# Fitting a minibinder to Gar-IM, one side chain at a time

The surface this binder covers on Gar-IM, a protein from Bacillota, is mostly helical, with a short stretch of loop. It presents a tyrosine, an isoleucine, a leucine and a methionine among many charged side chains.

The target sequence is: MFKKKIEDEEILSKMYDFILDTAISERERKIGMMAKKDLERGKYTVAVVNKFSISLQREAMKNGLTPTASDFYHVLESILNEIAPFGTNRGSSLSQNSYLN

The starting minibinder, 92 residues long, is: NEEEEAELDGGVSPEDIRLMRTIARMLVKVLSRSDAKRLLRAAKEDNDKEFVKVLVKADKGVSKRDLAKFVLFFDDEDAAKVQIFILERLIQ

Folding the sequences together gives this model.
Amino acid sequence: MFKKKIEDEEILSKMYDFILDTAISERERKIGMMAKKDLERGKYTVAVVNKFSISLQREAMKNGLTPTASDFYHVLESILNEIAPFGTNRGSSLSQNSYLN
Amino acid sequence: NEEEEAELDGGVSPEDIRLMRTIARMLVKVLSRSDAKRLLRAAKEDNDKEFVKVLVKADKGVSKRDLAKFVLFFDDEDAAKVQIFILERLIQ
């Protein structure tokens, strides 16, 4: 039998690598740490990854992203395409669905 | 509930303090004395890039999971004070 769906442990591993990247900005690292904290606390994985993705999207619009963060945004979107239920609302709210102001 | 109680305890649980102490001991053992002092200085200066730059030098002796957790403590205002306190005692 094969297993194709990414698991929480692999998602966390990618988050560790992002958080430990020496070139990302302080704000980008903080977003990653907040998402990691939520995932480790058992929050719903799709919601965490979506909130992380939206947070990086907003950061991109506000301050721009480092190359690492820009690449990781695409990694997060790929994860969502794999794990998010069909019809999942992936829209954002400025007050409720981002880790930073 | 448990999440609420952790927040009310000033954001640093006894379990987090224990983990922080454990990771700090591993870091001081793995890092050179010079690098351990750099790490402490970066923590005191709230310099995240320097802190992470030094911290990742311990990756051969400390798991990425534990290193990432130590960065989380650095970023939390209350935990960072405890982290500095622990590091100061270990590096003397």

The binder meets the target with its fourth and fifth helices. Binder residues V52, V56, K64 and L67 gather around the target's L20, while V71, L72 and D75 lie against the target's M33. Salt bridges join binder D48 to target R29 and binder K64 to target D17.

Every structure and outcome here comes from computer prediction, with nothing measured in an assay. Each candidate makes one change to the reference, the best design so far, and replaces it only by ranking higher.

## Candidate 1: K49I

Given K49I, the model expects weaker binding. In the reference, K49 on binder helix 4 only grazes the target's I24 and R29. Isoleucine replaces its flexible, charged side chain with a branched, oily one, and the binder can no longer be placed reliably. Such light contacts do not explain the loss. The starting design remains the reference.

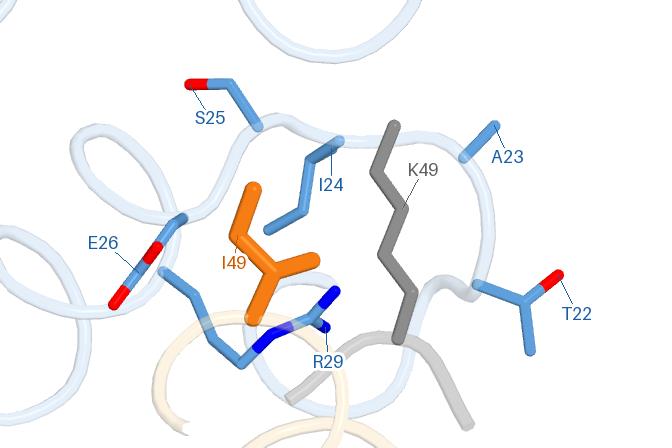
K49I is laid onto the reference pose, with the old side chain in gray, the new one in orange and target residues, including I24 and R29, in blue. Each close-up shows one of several predicted models, with close polar atoms joined by dashes; the description keeps to bonds found in a majority of the models.

## Candidate 2: D75M

The model says D75M greatly strengthens the interface. Aspartate on binder helix 5 rests against the target's M33, whereas methionine lies along the target's R29 and K30. Binder V52 also gains a contact with target T22. Arginine and lysine carry their charges on long hydrocarbon stems, which probably make a good surface for a flexible, nonpolar side chain. D75M is carried forward.

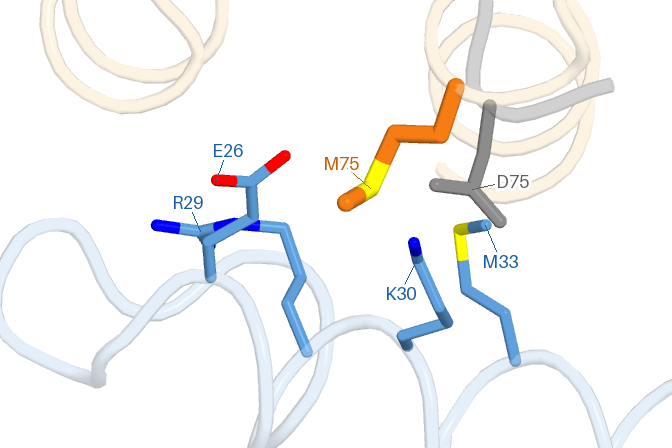
D75M is shown with target residues E26, R29, K30 and M33.

## Candidate 3: M75Q

With M75Q, the modelled complex seems far more loosely bound. Glutamine only brushes the target's R29, K30 and M33, and binder V71 loses touch with target I19. Because glutamine is about as long as methionine, reach alone seems insufficient: a polar amide may settle poorly against those stems. M75 stays.

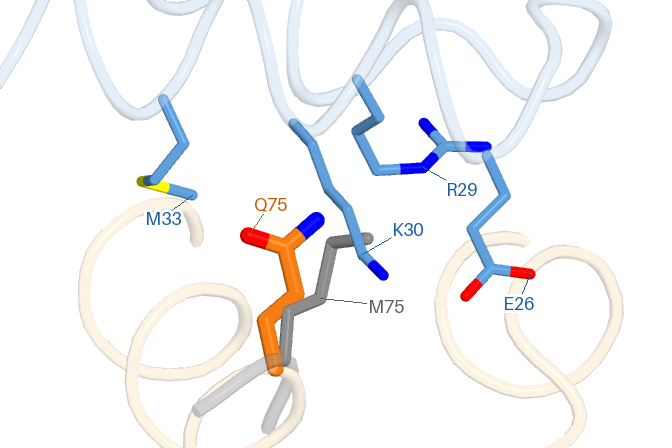
M75Q is shown beside target residues R29, K30 and M33.

## Candidate 4: D48E

For D48E, the predicted consequence is a gain in binding. Aspartate on binder helix 4 already touches the target's E26 and forms a salt bridge with R29. Glutamate, one carbon longer, keeps both and also rests against R29. That added contact may outweigh having its charge near E26 and losing the contact between binder V52 and target T22. D48E joins D75M in the reference.

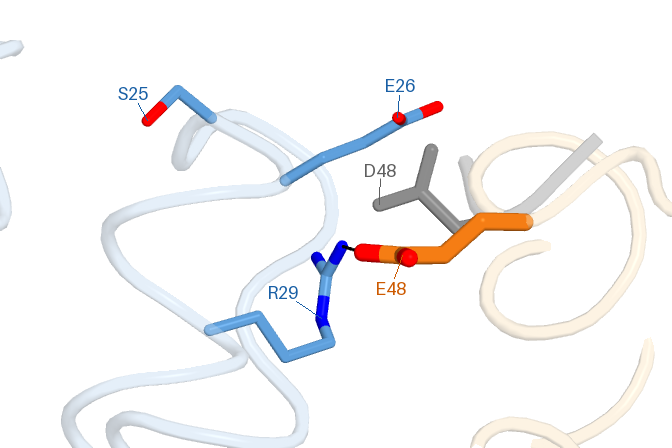
D48E is shown with target residues S25, E26 and R29.

## Candidate 5: V71Y

Taken alone, V71Y is predicted to bind far less tightly than the reference. Valine on binder helix 5 nestles against the target's I19 and M33, a small nonpolar group between nonpolar partners. With tyrosine, the model finds no dependable arrangement of the complex. The large ring probably needs more room than this site offers.

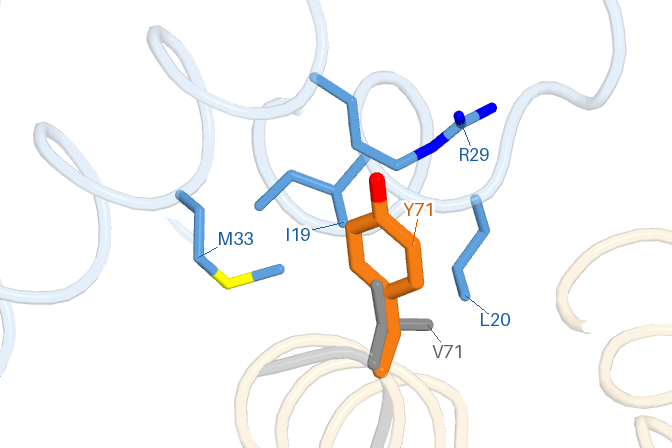
V71Y is overlaid on the reference pose near target residues I19, L20, R29 and M33.

## Candidate 6: L67F

After L67F, the binder is expected to show a large loss in affinity. L67, on binder helix 5, belongs to the cluster around the target's L20. Phenylalanine is also hydrophobic, yet it leaves the binder's placement uncertain. Shape seems to matter here, and a flat, rigid ring may not fit where a branched leucine does.

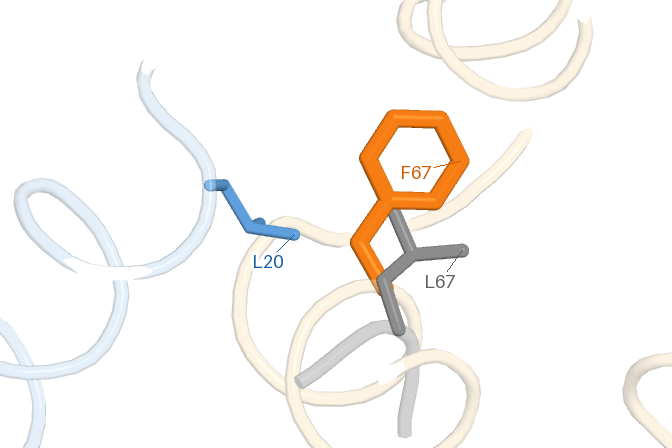
L67F is shown beside the target's L20.

## Candidate 7: V52D

Given V52D, the model expects sharply diminished binding. Valine on binder helix 4 sits against the target's L20 and R29. Aspartate could in principle pair with that arginine, but no convincing complex emerges. A likely cost is stripping water from a charged group to bring it alongside L20.

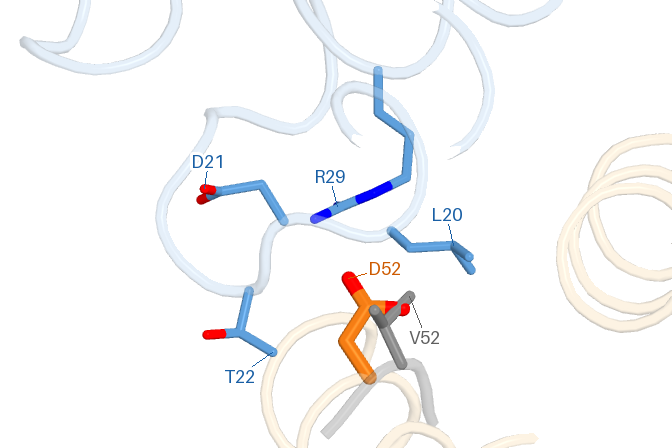
V52D is laid onto the reference pose near target residues L20, D21, T22 and R29.

## Candidate 8: V52H

The model says V52H greatly weakens the interface. Histidine puts a polar ring where valine meets the target's L20 and R29, and again the docking is unreliable. Since both a small acid and a larger, mostly neutral ring fare badly, this position appears to prefer something compact and nonpolar. V52 stays.

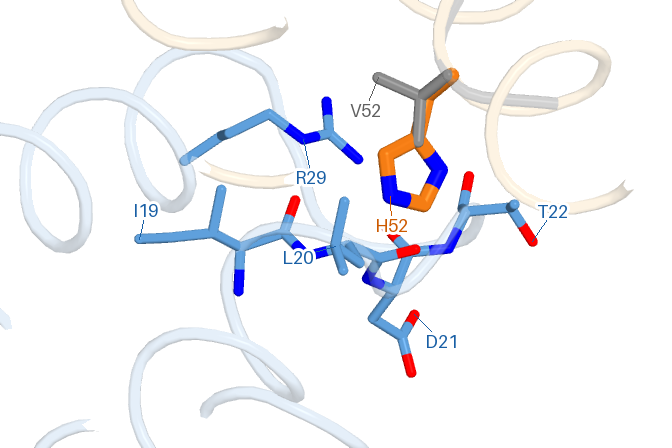
V52H is overlaid on the reference pose near target residues I19, L20, T22 and R29.

## Candidate 9: V71I

With V71I, the predicted complex seems more loosely bound. Isoleucine keeps valine's contact with the target's M33 but loses the one with I19, despite having an extra carbon. The setback is milder than with tyrosine, which fits a snug site where even a little added bulk disturbs the packing.

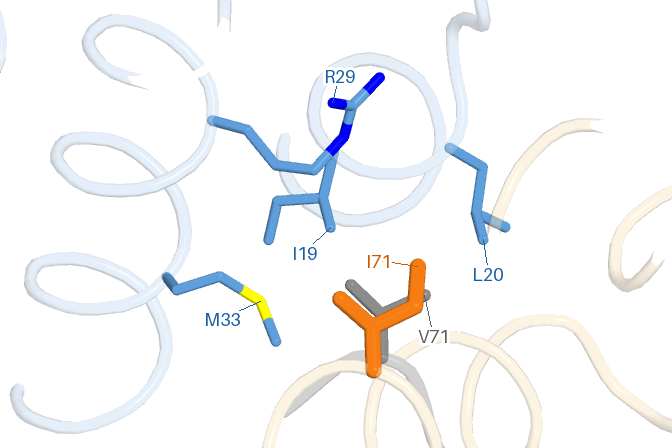
V71I is shown with target residues I19, L20, R29 and M33.

## Candidate 10: L67G

For L67G, the computed result is a large loss in binding. Glycine removes the side chain that meets the target's L20, and the model cannot settle on a position for the binder. Its flexibility may also loosen binder helix 5. Together with L67F, this suggests that the position needs filling by something of leucine's size and shape.

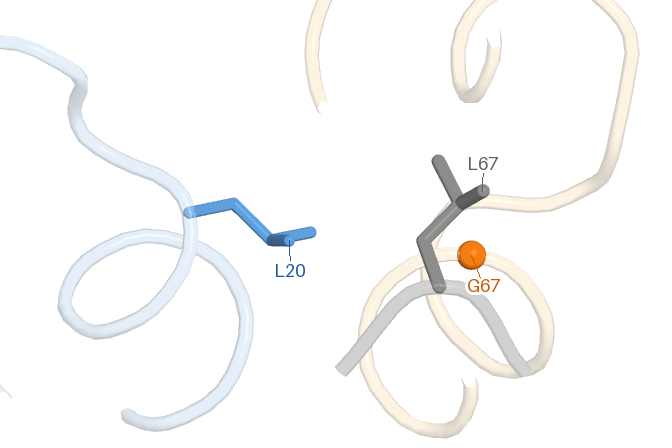
L67G is laid onto the reference pose beside the target's L20.

## Candidate 11: E48N

On its own, E48N is predicted to bind less tightly than the reference. Asparagine still touches the target's E26, without the like charge, but offers R29 a hydrogen bond in place of glutamate's salt bridge and packing. Binder V52 regains its contact with target T22. In this reference, those compensations apparently fall short, and E48 stays.

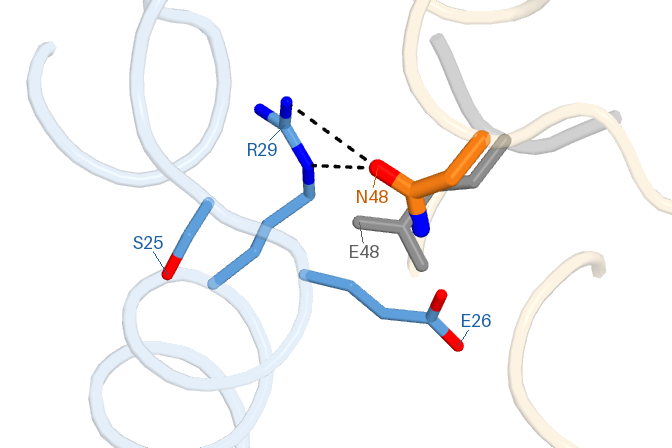
E48N is shown with target residues S25, E26 and R29.

## Candidate 12: M75L

After M75L, the binder shows a steep drop in predicted affinity. In the current reference, methionine spans the target's R29, K30 and M33, while leucine makes only glancing contact with M33. Both are nonpolar, so the shorter reach of the branched leucine is a plausible cause, at least in this version of the binder.

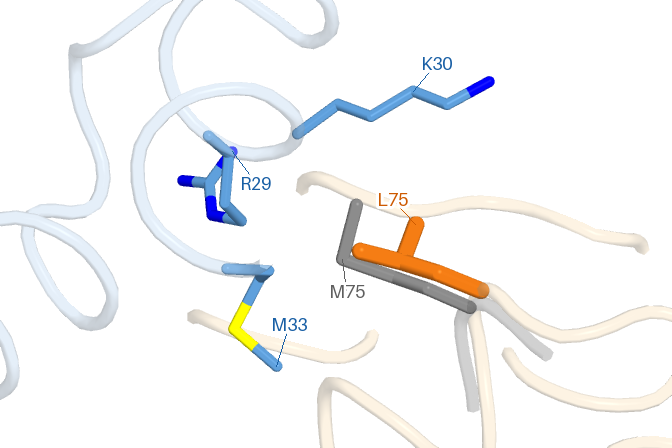
M75L is shown with target residues R29, K30 and M33.

## Candidate 13: E48L

Given E48L, the model expects much weaker binding. Leucine still leans on the target's R29 but gives up the salt bridge and the contact with E26. It fares worse than asparagine, perhaps because a purely nonpolar side chain offers no polar partner to these charged target residues.

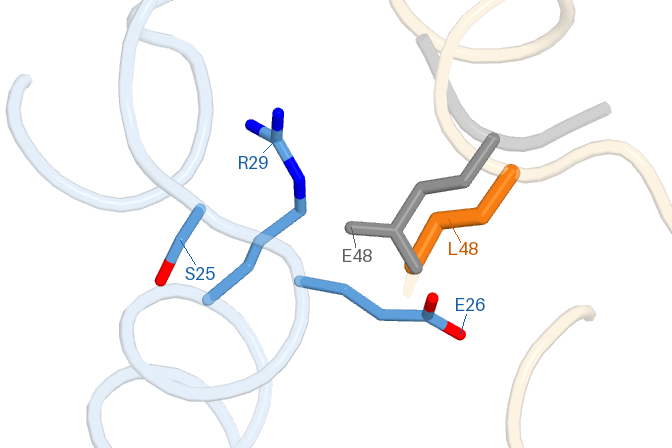
E48L is shown beside target residues S25, E26 and R29.

## Candidate 14: V71R

The model says V71R severely weakens the interface. Arginine brings a long, charged side chain to the spot where valine meets the target's I19 and M33, and no trustworthy pose results. Every replacement tried here is larger than valine, so crowding is a likely common cause, with a buried charge possibly adding to it.

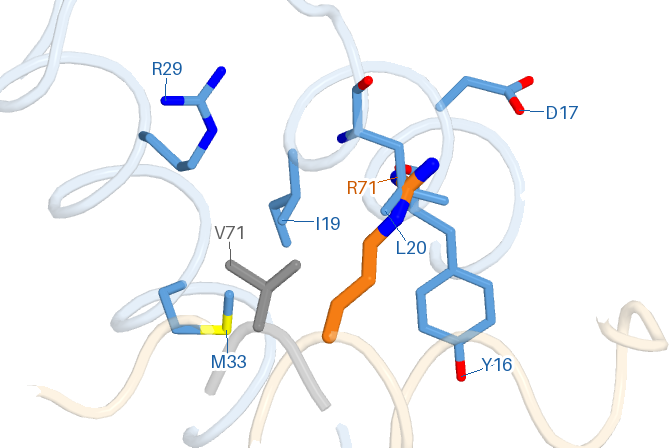
V71R is overlaid on the reference pose among target residues including Y16, I19, L20 and M33.

## Candidate 15: A68Y

With A68Y, the computed complex seems much more loosely bound. Alanine on binder helix 5 touches the target's Y16 and K36 with just a methyl group, which implies a close approach between the proteins. The tyrosine variant has no well-defined placement, plausibly because its ring props the surfaces apart.

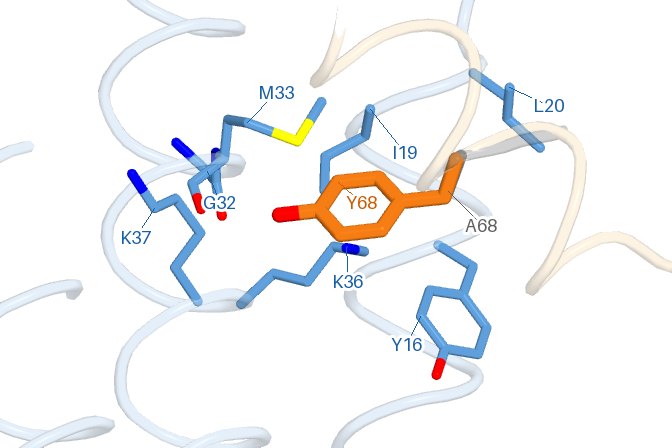
A68Y is laid onto the reference pose among target residues including Y16, M33 and K36.

## Candidate 16: L72E

For L72E, the predicted effect on complex formation is a gain. Leucine on binder helix 5 lies against the target's M33 and K37. Glutamate preserves those contacts and adds a salt bridge to target K36, although it sits near the negative charge of target E40.

Elsewhere, binder A68 loses its contact with K36, and binder K69 no longer holds a positive charge close to that lysine. Better charge pairing around K36 probably accounts for the improvement. L72E joins D48E and D75M in the reference.

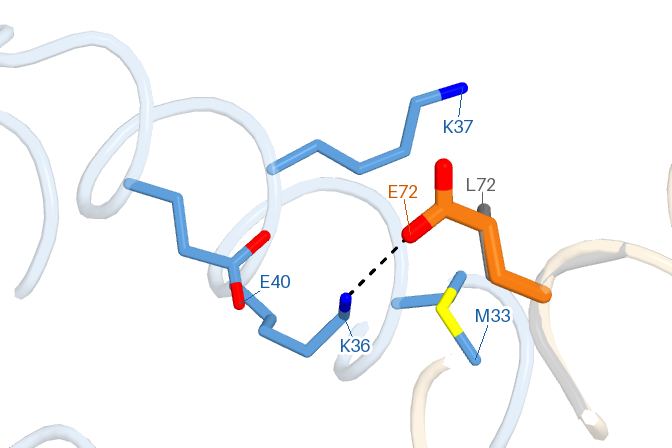
L72E is shown with target residues M33, K36, K37 and E40.

## Candidate 17: E48H

Taken alone, E48H is predicted to bind about as tightly as the reference. Histidine touches the target's E26 but loses glutamate's salt bridge and packing with R29. It also removes a negative charge from beside E26, which may balance the loss. Asparagine offers similar relief yet loses ground in the earlier reference, so the contacts explain this only in part. E48 is retained.

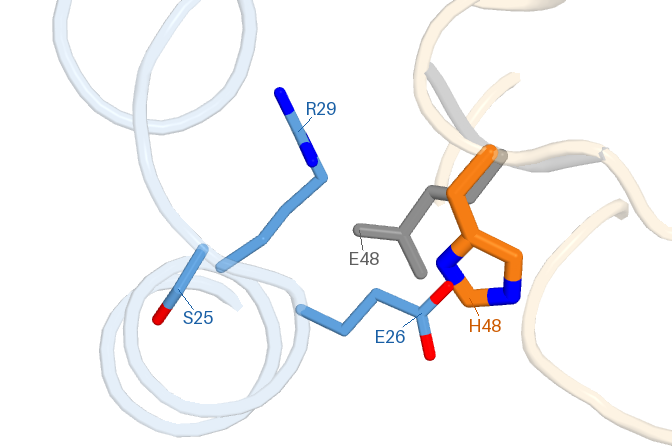
E48H is shown with target residues S25, E26 and R29.

## Candidate 18: M75L

After M75L, now made alongside E72, the binder is expected to roughly match the reference in affinity. Leucine gives up methionine's contacts with the target's R29 and K30, but it sits against M33, which it only skims in candidate 12. The two references differ only by L72E, so that change appears to make position 75 more forgiving, perhaps by steadying binder helix 5. M75 is retained.

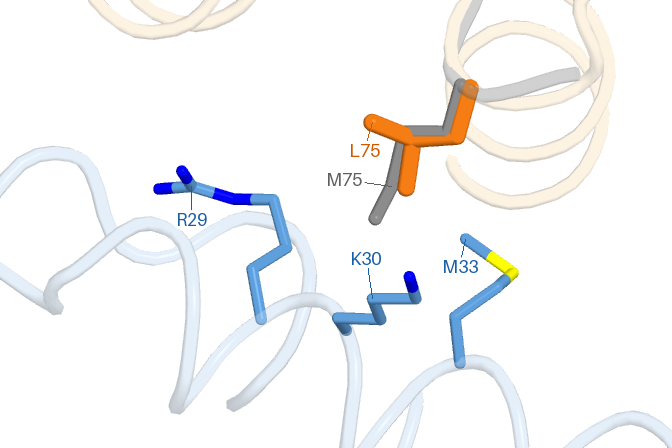
M75L is shown beside target residues R29, K30 and M33.

## The best design and what Gar-IM wants

The best design is candidate 16, which carries D48E/L72E/D75M. It ranks far above the start, and its interface is predicted with confidence.

Its sequence is: NEEEEAELDGGVSPEDIRLMRTIARMLVKVLSRSDAKRLLRAAKEDNEKEFVKVLVKADKGVSKRDLAKFVEFFMDEDAAKVQIFILERLIQ

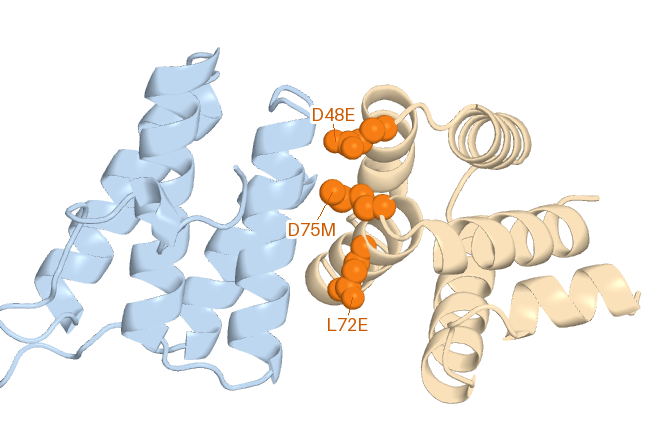
The whole final complex is shown with the target in pale blue, the binder in pale orange and the side chains changed by D48E/L72E/D75M as orange spheres.

The predictions favor a closely fitted, nonpolar core: binder V52 and L67 against the target's L20, V71 against its I19 and M33, and a small A68 against its Y16. Avoid rings at these positions, charges at 52 and 71, and glycine at 67. Even isoleucine at 71 is disfavored. Binder V56, K64 and R65 also contact the target, but no candidate tests them.

Around that core, the predictions favor side chains suited to the target's arginine and lysines. Glutamate at binder position 72 pairs with target K36. Methionine at 75 covers target R29, K30 and M33 and does far better than aspartate or glutamine, while leucine matches it only with E72 present. At 48, glutamate pairs with target R29, though histidine does about as well in the final design, so that salt bridge appears dispensable there. The shorter aspartate and asparagine are less favored at 48, and the nonpolar leucine is one to avoid.